Target, a Spo0E-like sporulation regulatory protein from Peptoniphilus (possibly one domain of it): MDKVLTEKYNRGRRLIKELNEVLDRYQKLQFYIDTDQETDKATKIVLETQARIMREYINILTKRLENTEY

Starting binder, a nanobody: QVQLQESGGGLVQAGGSLRLSCAASGRTYSIYAVGWFRKAPGKEREFVAAITLFTGSTYYADSVKGRFAFSRDNAKNTVYLQMNSLKPEDTAVYYCVATSKVPLDPEDPDWYNYWGQGTQVTVSS

Modelled complex:
């Protein structure tokens, strides 16, 4: 198999793996934010900021995947 | 847990239009992509269309490209499939589907872990 094609396939597969790992962590964080009633307001704001940043990272990774040049 | 509710199916003459709706409820933040599959009698389930919710990018089966179009209302957690220039061959039960993971093959129904109950679309000649 062409070495260049094999390396491109492997980069795409690693990108999908990273994207699915971040999706899982984001979904767990958002579930915690939505169901936890013990965390103080200041800490909850930080967690909500983290979730927003993770959403943006998921957006960027999705755009990279859609371009298929990773 | 995500639930999907389709609406908008019905009977229409060839050349006509319908708009399907798929409303999501439950843990909707977990949805990565939404799509539509269809099942006609005597045929296997066929991929119709999908939308990646994070980017809004859309994908269509060749048989519907140019005739079907996605739109969405994020405030209502609802996606729409506008179906124009309908043909008798489009007659099927249409299923809204969703996945919480990146599908390796968006046309493979096994990648979609949430399914609606289906809505009938019948196109008469």
């Amino acid at each position: 198999m062409d070495k260049v094609l094999t390396e491109k396939y492997n980069r795409g597969r690693r990108l999908i793996k990273e994207l699915n790992e971040v999706l899982d962590r984001y979904q767990k964080l958002q579930f915690y934010i939505d169901t936890d009633q013990e965390t103080d307001k200041a800490t909850k704001i930080v967690l909500e900021t983290q979730a927003r940043i993770m959403r943006e990272y998921i957006n960027i990774l999705t755009k990279r995947l859609e371009n298929t040049e990773y | 847990q995500v639930q999907l509710q389709e609406s908008g199916g019905g009977l229409v003459q060839a050349g006509g239009s319908l708009r399907l709706s798929c409303a999501a409820s439950g843990r909707t933040y977990s949805i990565y992509a939404v799509g539509w599959f269809r099942k006609a009698p005597g045929k296997e389930r066929e991929f119709v269309a999908a939308i990646t919710l994070f980017t809004g990018s859309t994908y269509y089966a060749d048989s519907v490209k140019g005739r079907f179009a996605f739109s969405r209302d994020n405030a209502k957690n609802t996606v729409y499939l506008q179906m124009n220039s309908l043909k008798p061959e489009d007659t099927a039960v249409y299923y809204c589907v969703a996945t919480s993971k990146v599908p390796l093959d968006p046309e493979d129904p096994d990648w979609y872990n949430y399914w609606g109950q289906g809505t009938q679309v019948t196109v008469s000649s």

The nanobody's three binding loops, CDR1, CDR2 and CDR3, rest on a helical surface formed by target residues I16 to F31 and R55 to E66. Nanobody numbering is sequential along the chain. Every structure and binding outcome here is computed, not measured. Each round mutates the reference, the best design so far, and is compared with it.

## Round 1: Y32K and T55S

Problem: True or false: the Y32K, T55S variant is predicted to outperform the reference.

Solution: False, it is expected to do far worse. In CDR1, Y32 packs against target L19 and L23 and hydrogen-bonds to T62. In CDR2, T55 touches target T62 and hydrogen-bonds to E66. The variant has no reliable pose. A charged lysine may suit the leucines poorly, but the two mutations cannot be judged separately.

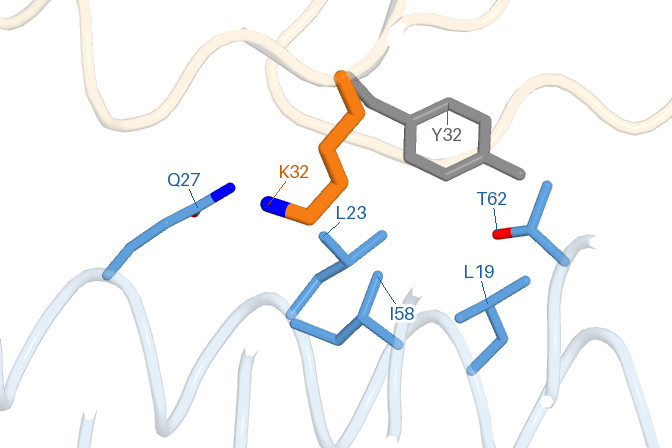
Y32K, laid onto the reference's pose near target L19, L23 and T62, with the old side chain gray, the new one orange and target residues blue. Each close-up shows one of several predicted models, with close polar atoms joined by dashes; the text counts only contacts that most of the models share.

## Round 2: Y29W and Y32T

Problem: Do Y29W and Y32T weaken predicted binding?

Solution: Yes, severely. Y29 in CDR1 lies against target Y26, Q27, Q30 and F31. With a bulkier ring there and a short threonine replacing Y32, the nanobody cannot be placed with confidence. Either change could be responsible.

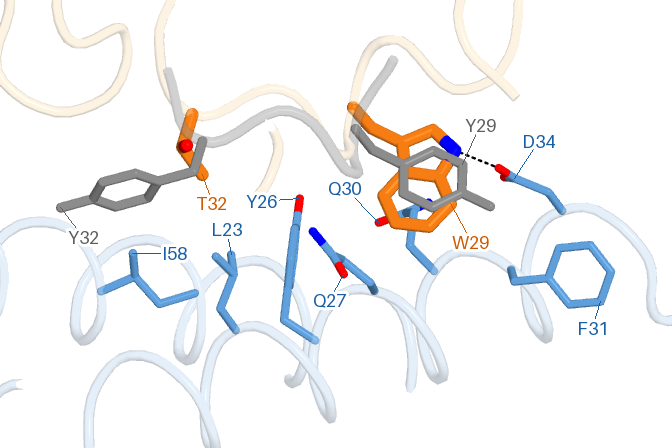
Y29W and Y32T near target L23, Y26, Q27, Q30 and F31.

## Round 3: V102N

Problem: Should V102N go forward into affinity maturation?

Solution: No; it seems to undermine modelled binding badly. V102 in CDR3 nestles against target I16, L19 and N20, and its backbone hydrogen-bonds to N20. Asparagine yields no dependable pose, probably because a polar amide is a poor partner for isoleucine and leucine.

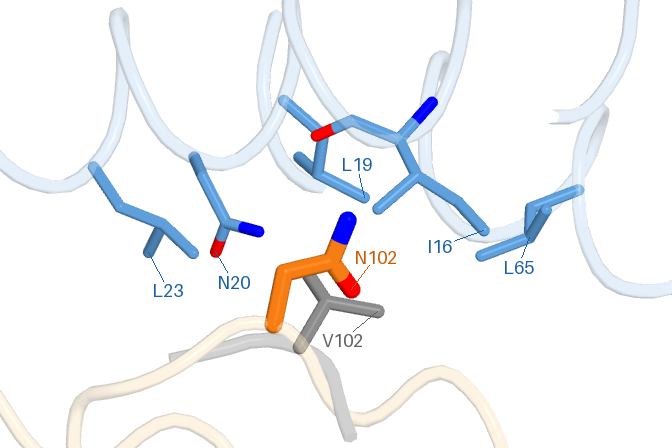
V102N, laid onto the reference's pose near target I16, L19 and N20.

## Round 4: S30T

Problem: True or false: S30T is expected to bind better than the reference.

Solution: False, it is predicted to underperform. Serine and threonine at this CDR1 position both touch target Q27 and hydrogen-bond to it through the backbone. The contacts do not explain the loss.

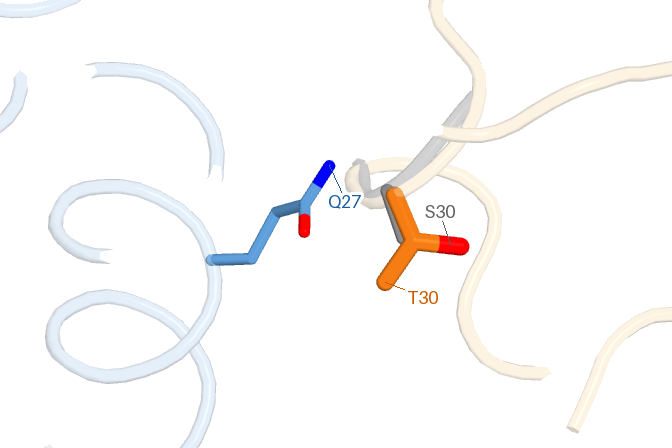
S30T beside target Q27.

## Round 5: F54L

Problem: Does F54L weaken computed binding?

Solution: Yes, greatly. F54 in CDR2 packs against target L23, R55 and I58, with a backbone hydrogen bond to N59. Leucine leaves the pose uncertain. Since it too is hydrophobic, the ring's size and flat shape probably matter.

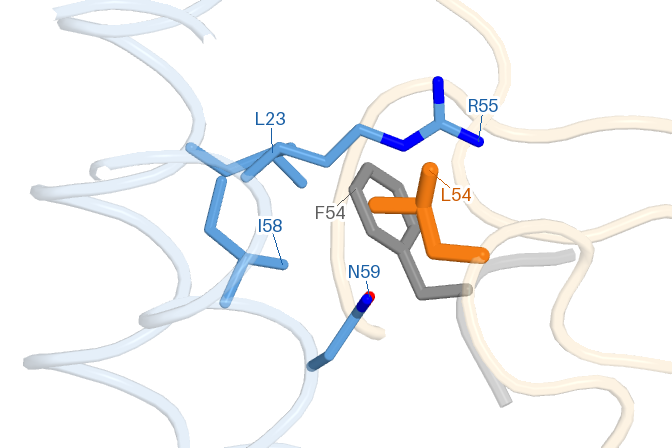
F54L among target L23, R55, I58 and N59.

## Round 6: Y29G

Problem: Should Y29G be carried forward?

Solution: No; predicted binding falls sharply. Glycine has no side chain and keeps none of the tyrosine's steady contacts with target Y26, Q27, Q30 and F31. That packing appears central to the interface.

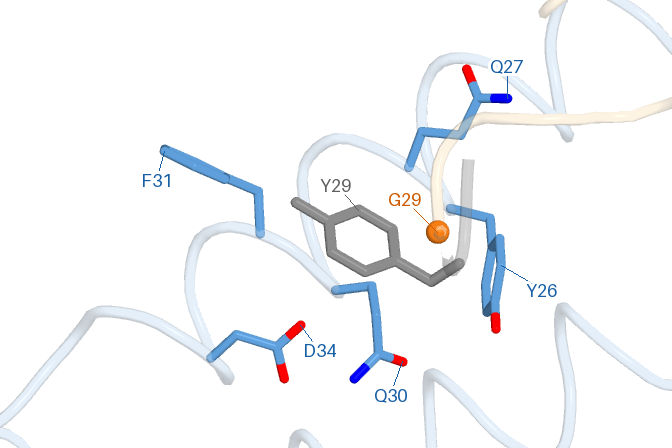
Y29G opposite target Y26, Q27, Q30 and F31.

## Round 7: P106I

Problem: True or false: P106I is predicted to beat the reference.

Solution: False, the two roughly tie. Neither residue at this CDR3 position touches the target consistently. Elsewhere, binder T52 gains a hydrogen bond to target E66, while V102 loses contact with target I16. The reference stands.

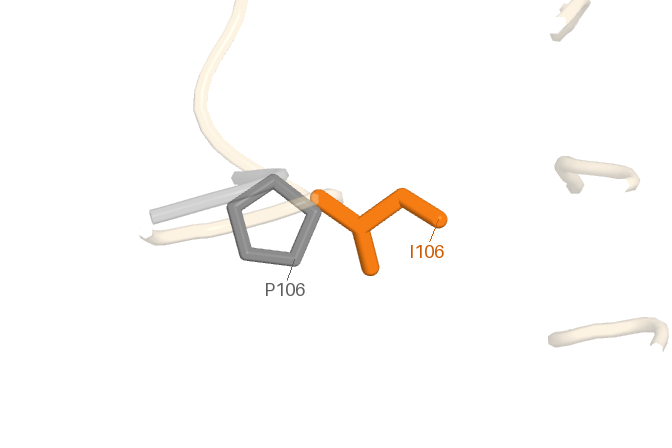
P106I, with no target residue close enough to draw.

## Round 8: F54Y

Problem: Does F54Y weaken predicted binding?

Solution: No, it strengthens it. Tyrosine keeps the packing against target L23, R55 and I58 and the backbone hydrogen bond to N59, and now packs against N59 too. The new hydroxyl shows no hydrogen bond of its own, so a fuller fit is the likelier explanation. F54Y joins the reference.

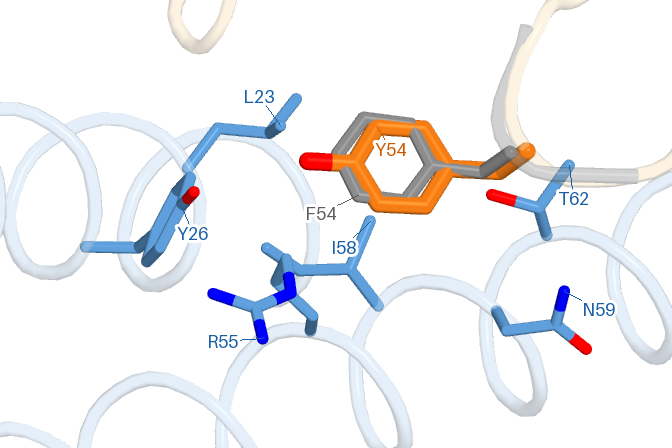
F54Y among target L23, R55, I58 and N59.

## Round 9: P106R

Problem: Should P106R go into affinity maturation?

Solution: Yes; it seems to boost modelled binding. Where proline made no steady contact, arginine forms a salt bridge with E69, in a loop at the target's end. Binder Y59 also gains a hydrogen bond to target E66. A long, positive side chain plausibly suits this acidic edge, and the reference takes on P106R.

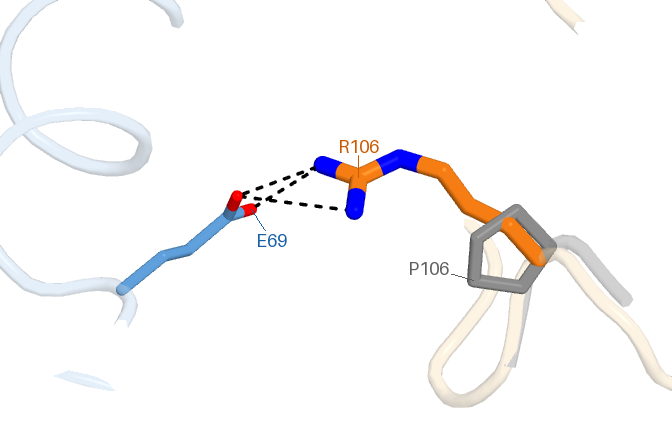
P106R beside target E69.

## Round 10: S100T and L104E

Problem: True or false: the S100T, L104E variant is expected to outperform the reference.

Solution: True, it is predicted to bind better. In CDR3, T100 keeps the serine's backbone hydrogen bond to target Q27. E104 still packs against target I16, as leucine did, and adds a salt bridge with R13. That charge pair is a tempting explanation, but neither mutation is tested alone. Both enter the reference.

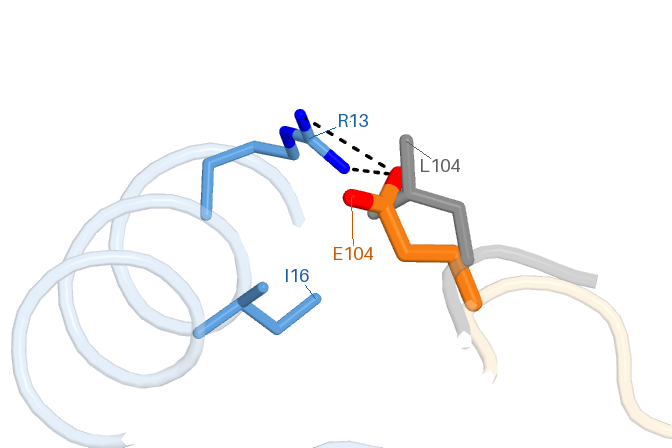
L104E beside target R13 and I16.

## Round 11: R27S

Problem: Does R27S weaken computed binding?

Solution: No, it looks unaffected. R27 in CDR1 leans on target F31, whereas serine makes no lasting contact. This interaction appears dispensable, though with nothing gained the reference keeps R27.

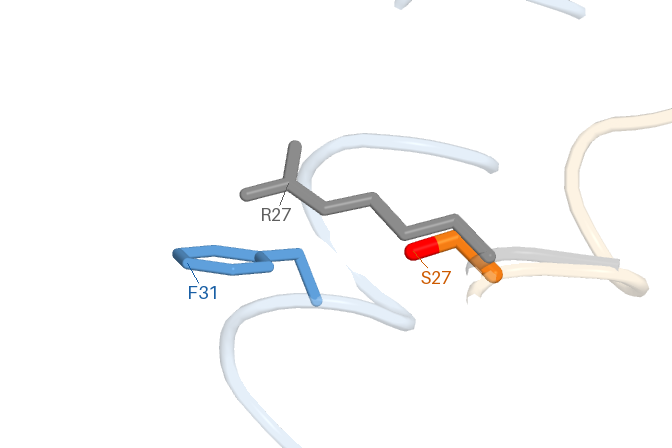
R27S near target F31.

## Round 12: Y59M

Problem: Should Y59M be carried forward?

Solution: It is optional; predicted binding is about the same. Methionine at this CDR2 position loses the hydrogen bond to target E66. Binder S57 also loses its bond to E66, and R106 its salt bridge with E69. These polar contacts may each be worth little, which cautions against crediting round 9 to the bridge alone. Y59 stays.

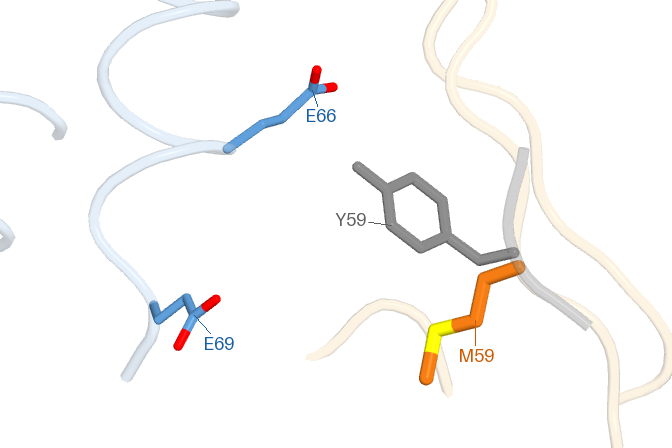
Y59M near target E66 and E69.

## Round 13: R27V and Y54L

Problem: True or false: the R27V, Y54L variant is predicted to outperform the reference.

Solution: False, it is expected to fall far short. V27 loses contact with target F31. L54 still touches target I58 and N59, but loses L23, R55 and the backbone hydrogen bond. Binder Y29 also slips off target Q27 and F31. Rounds 5 and 11 make Y54L the likelier cause, although R27V is never tested alone.

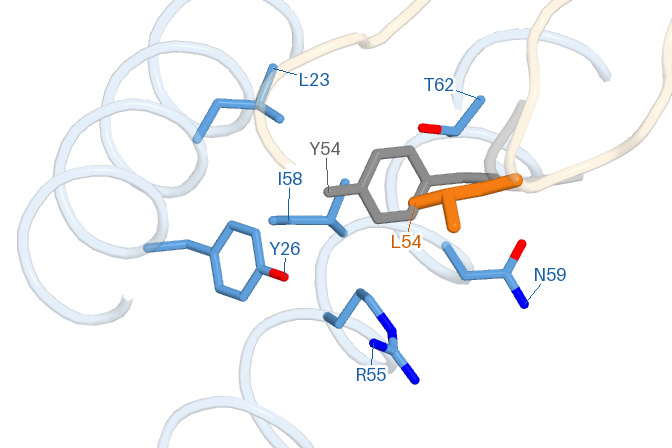
Y54L among target L23, R55, I58 and N59.

## Round 14: Y29S and T55S

Problem: Do Y29S and T55S weaken modelled binding?

Solution: Yes, by a wide margin. S29 only grazes target Y26, Q27 and Q30 and misses F31. S55 keeps the hydrogen bond to target E66 and the packing against T62, but no longer packs against K63 or E66. Losing the ring fits round 6, though T55S may contribute.

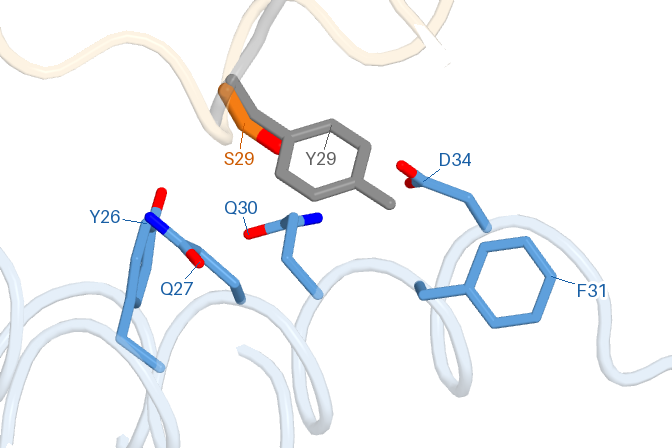
Y29S opposite target Y26, Q27, Q30 and F31.

## Round 15: Y32N

Problem: Should Y32N go into affinity maturation?

Solution: No; it seems to cut predicted binding drastically. Y32 packs against target L19, L23 and T62 and hydrogen-bonds to T62, while the asparagine variant finds no convincing pose. Here the position changes alone, suggesting that a short polar group cannot replace a ring with a polar tip. Rounds 1 and 2 are consistent with this.

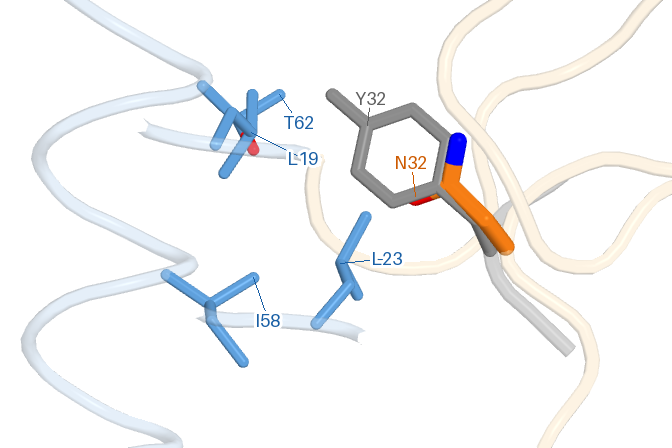
Y32N near target L19, L23 and T62.

## Round 16: R106K

Problem: True or false: R106K is expected to outperform the reference.

Solution: False, the two are predicted to tie. Lysine preserves the salt bridge with target E69, although binder Y59 loses its hydrogen bond to E66. Either positive side chain seems to serve, and R106 stays.

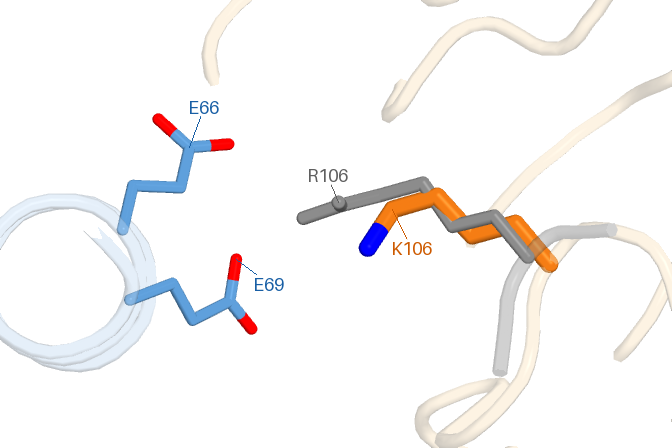
R106K near target E66 and E69.

## Round 17: Y29M

Problem: Does Y29M weaken predicted binding?

Solution: Yes, it does. Methionine keeps contact with target Q30 but loses Y26, Q27 and F31, and binder Y54 stops packing against target N59. A flexible hydrophobic chain apparently replaces only part of the ring's broad surface. The reference keeps Y29.

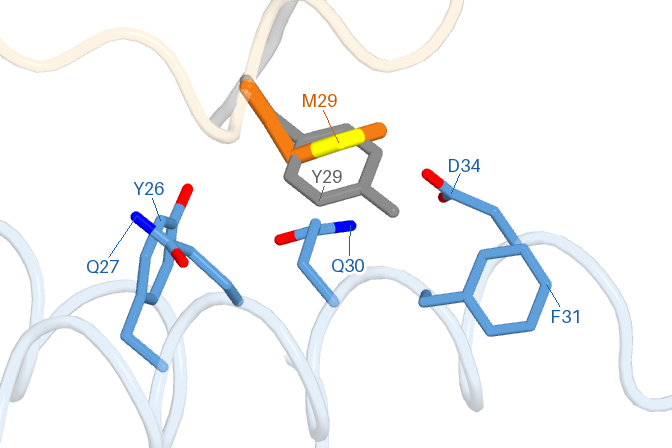
Y29M opposite target Y26, Q27, Q30 and F31.

## What this target wants

The best design is the round 10 variant, carrying F54Y, S100T, L104E and P106R. Its modelled interface is confident, and it is predicted to bind far better than the starting nanobody.

Final sequence: QVQLQESGGGLVQAGGSLRLSCAASGRTYSIYAVGWFRKAPGKEREFVAAITLYTGSTYYADSVKGRFAFSRDNAKNTVYLQMNSLKPEDTAVYYCVATTKVPEDREDPDWYNYWGQGTQVTVSS

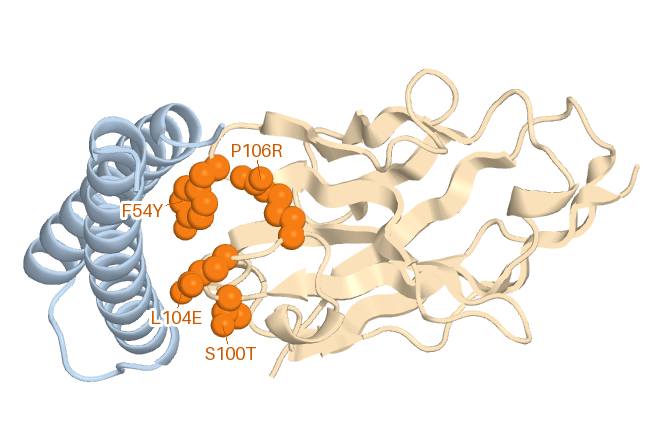
The final complex, with the target pale blue, the binder pale orange and the side chains that differ from the start as orange spheres.

The predictions favor an interface carried by three binder tyrosines and a valine. Y29 covers target Y26, Q27, Q30 and F31. Y32 spans target L19 and L23 and hydrogen-bonds to T62. Y54 fits among target L23, R55, I58 and N59, doing better than phenylalanine. V102 supplies a compact hydrophobic side chain against target I16 and L19.

At the edges, they favor complementary charge: arginine or lysine at binder position 106 facing target E69, and glutamate at 104 facing target R13, though E104 is supported only together with T100. Binder positions 27 and 59 look more tolerant.

The changes to avoid, by these predictions, are replacing any of the three central rings with a non-aromatic side chain, putting a polar residue such as asparagine at 102, and exchanging S30 for threonine.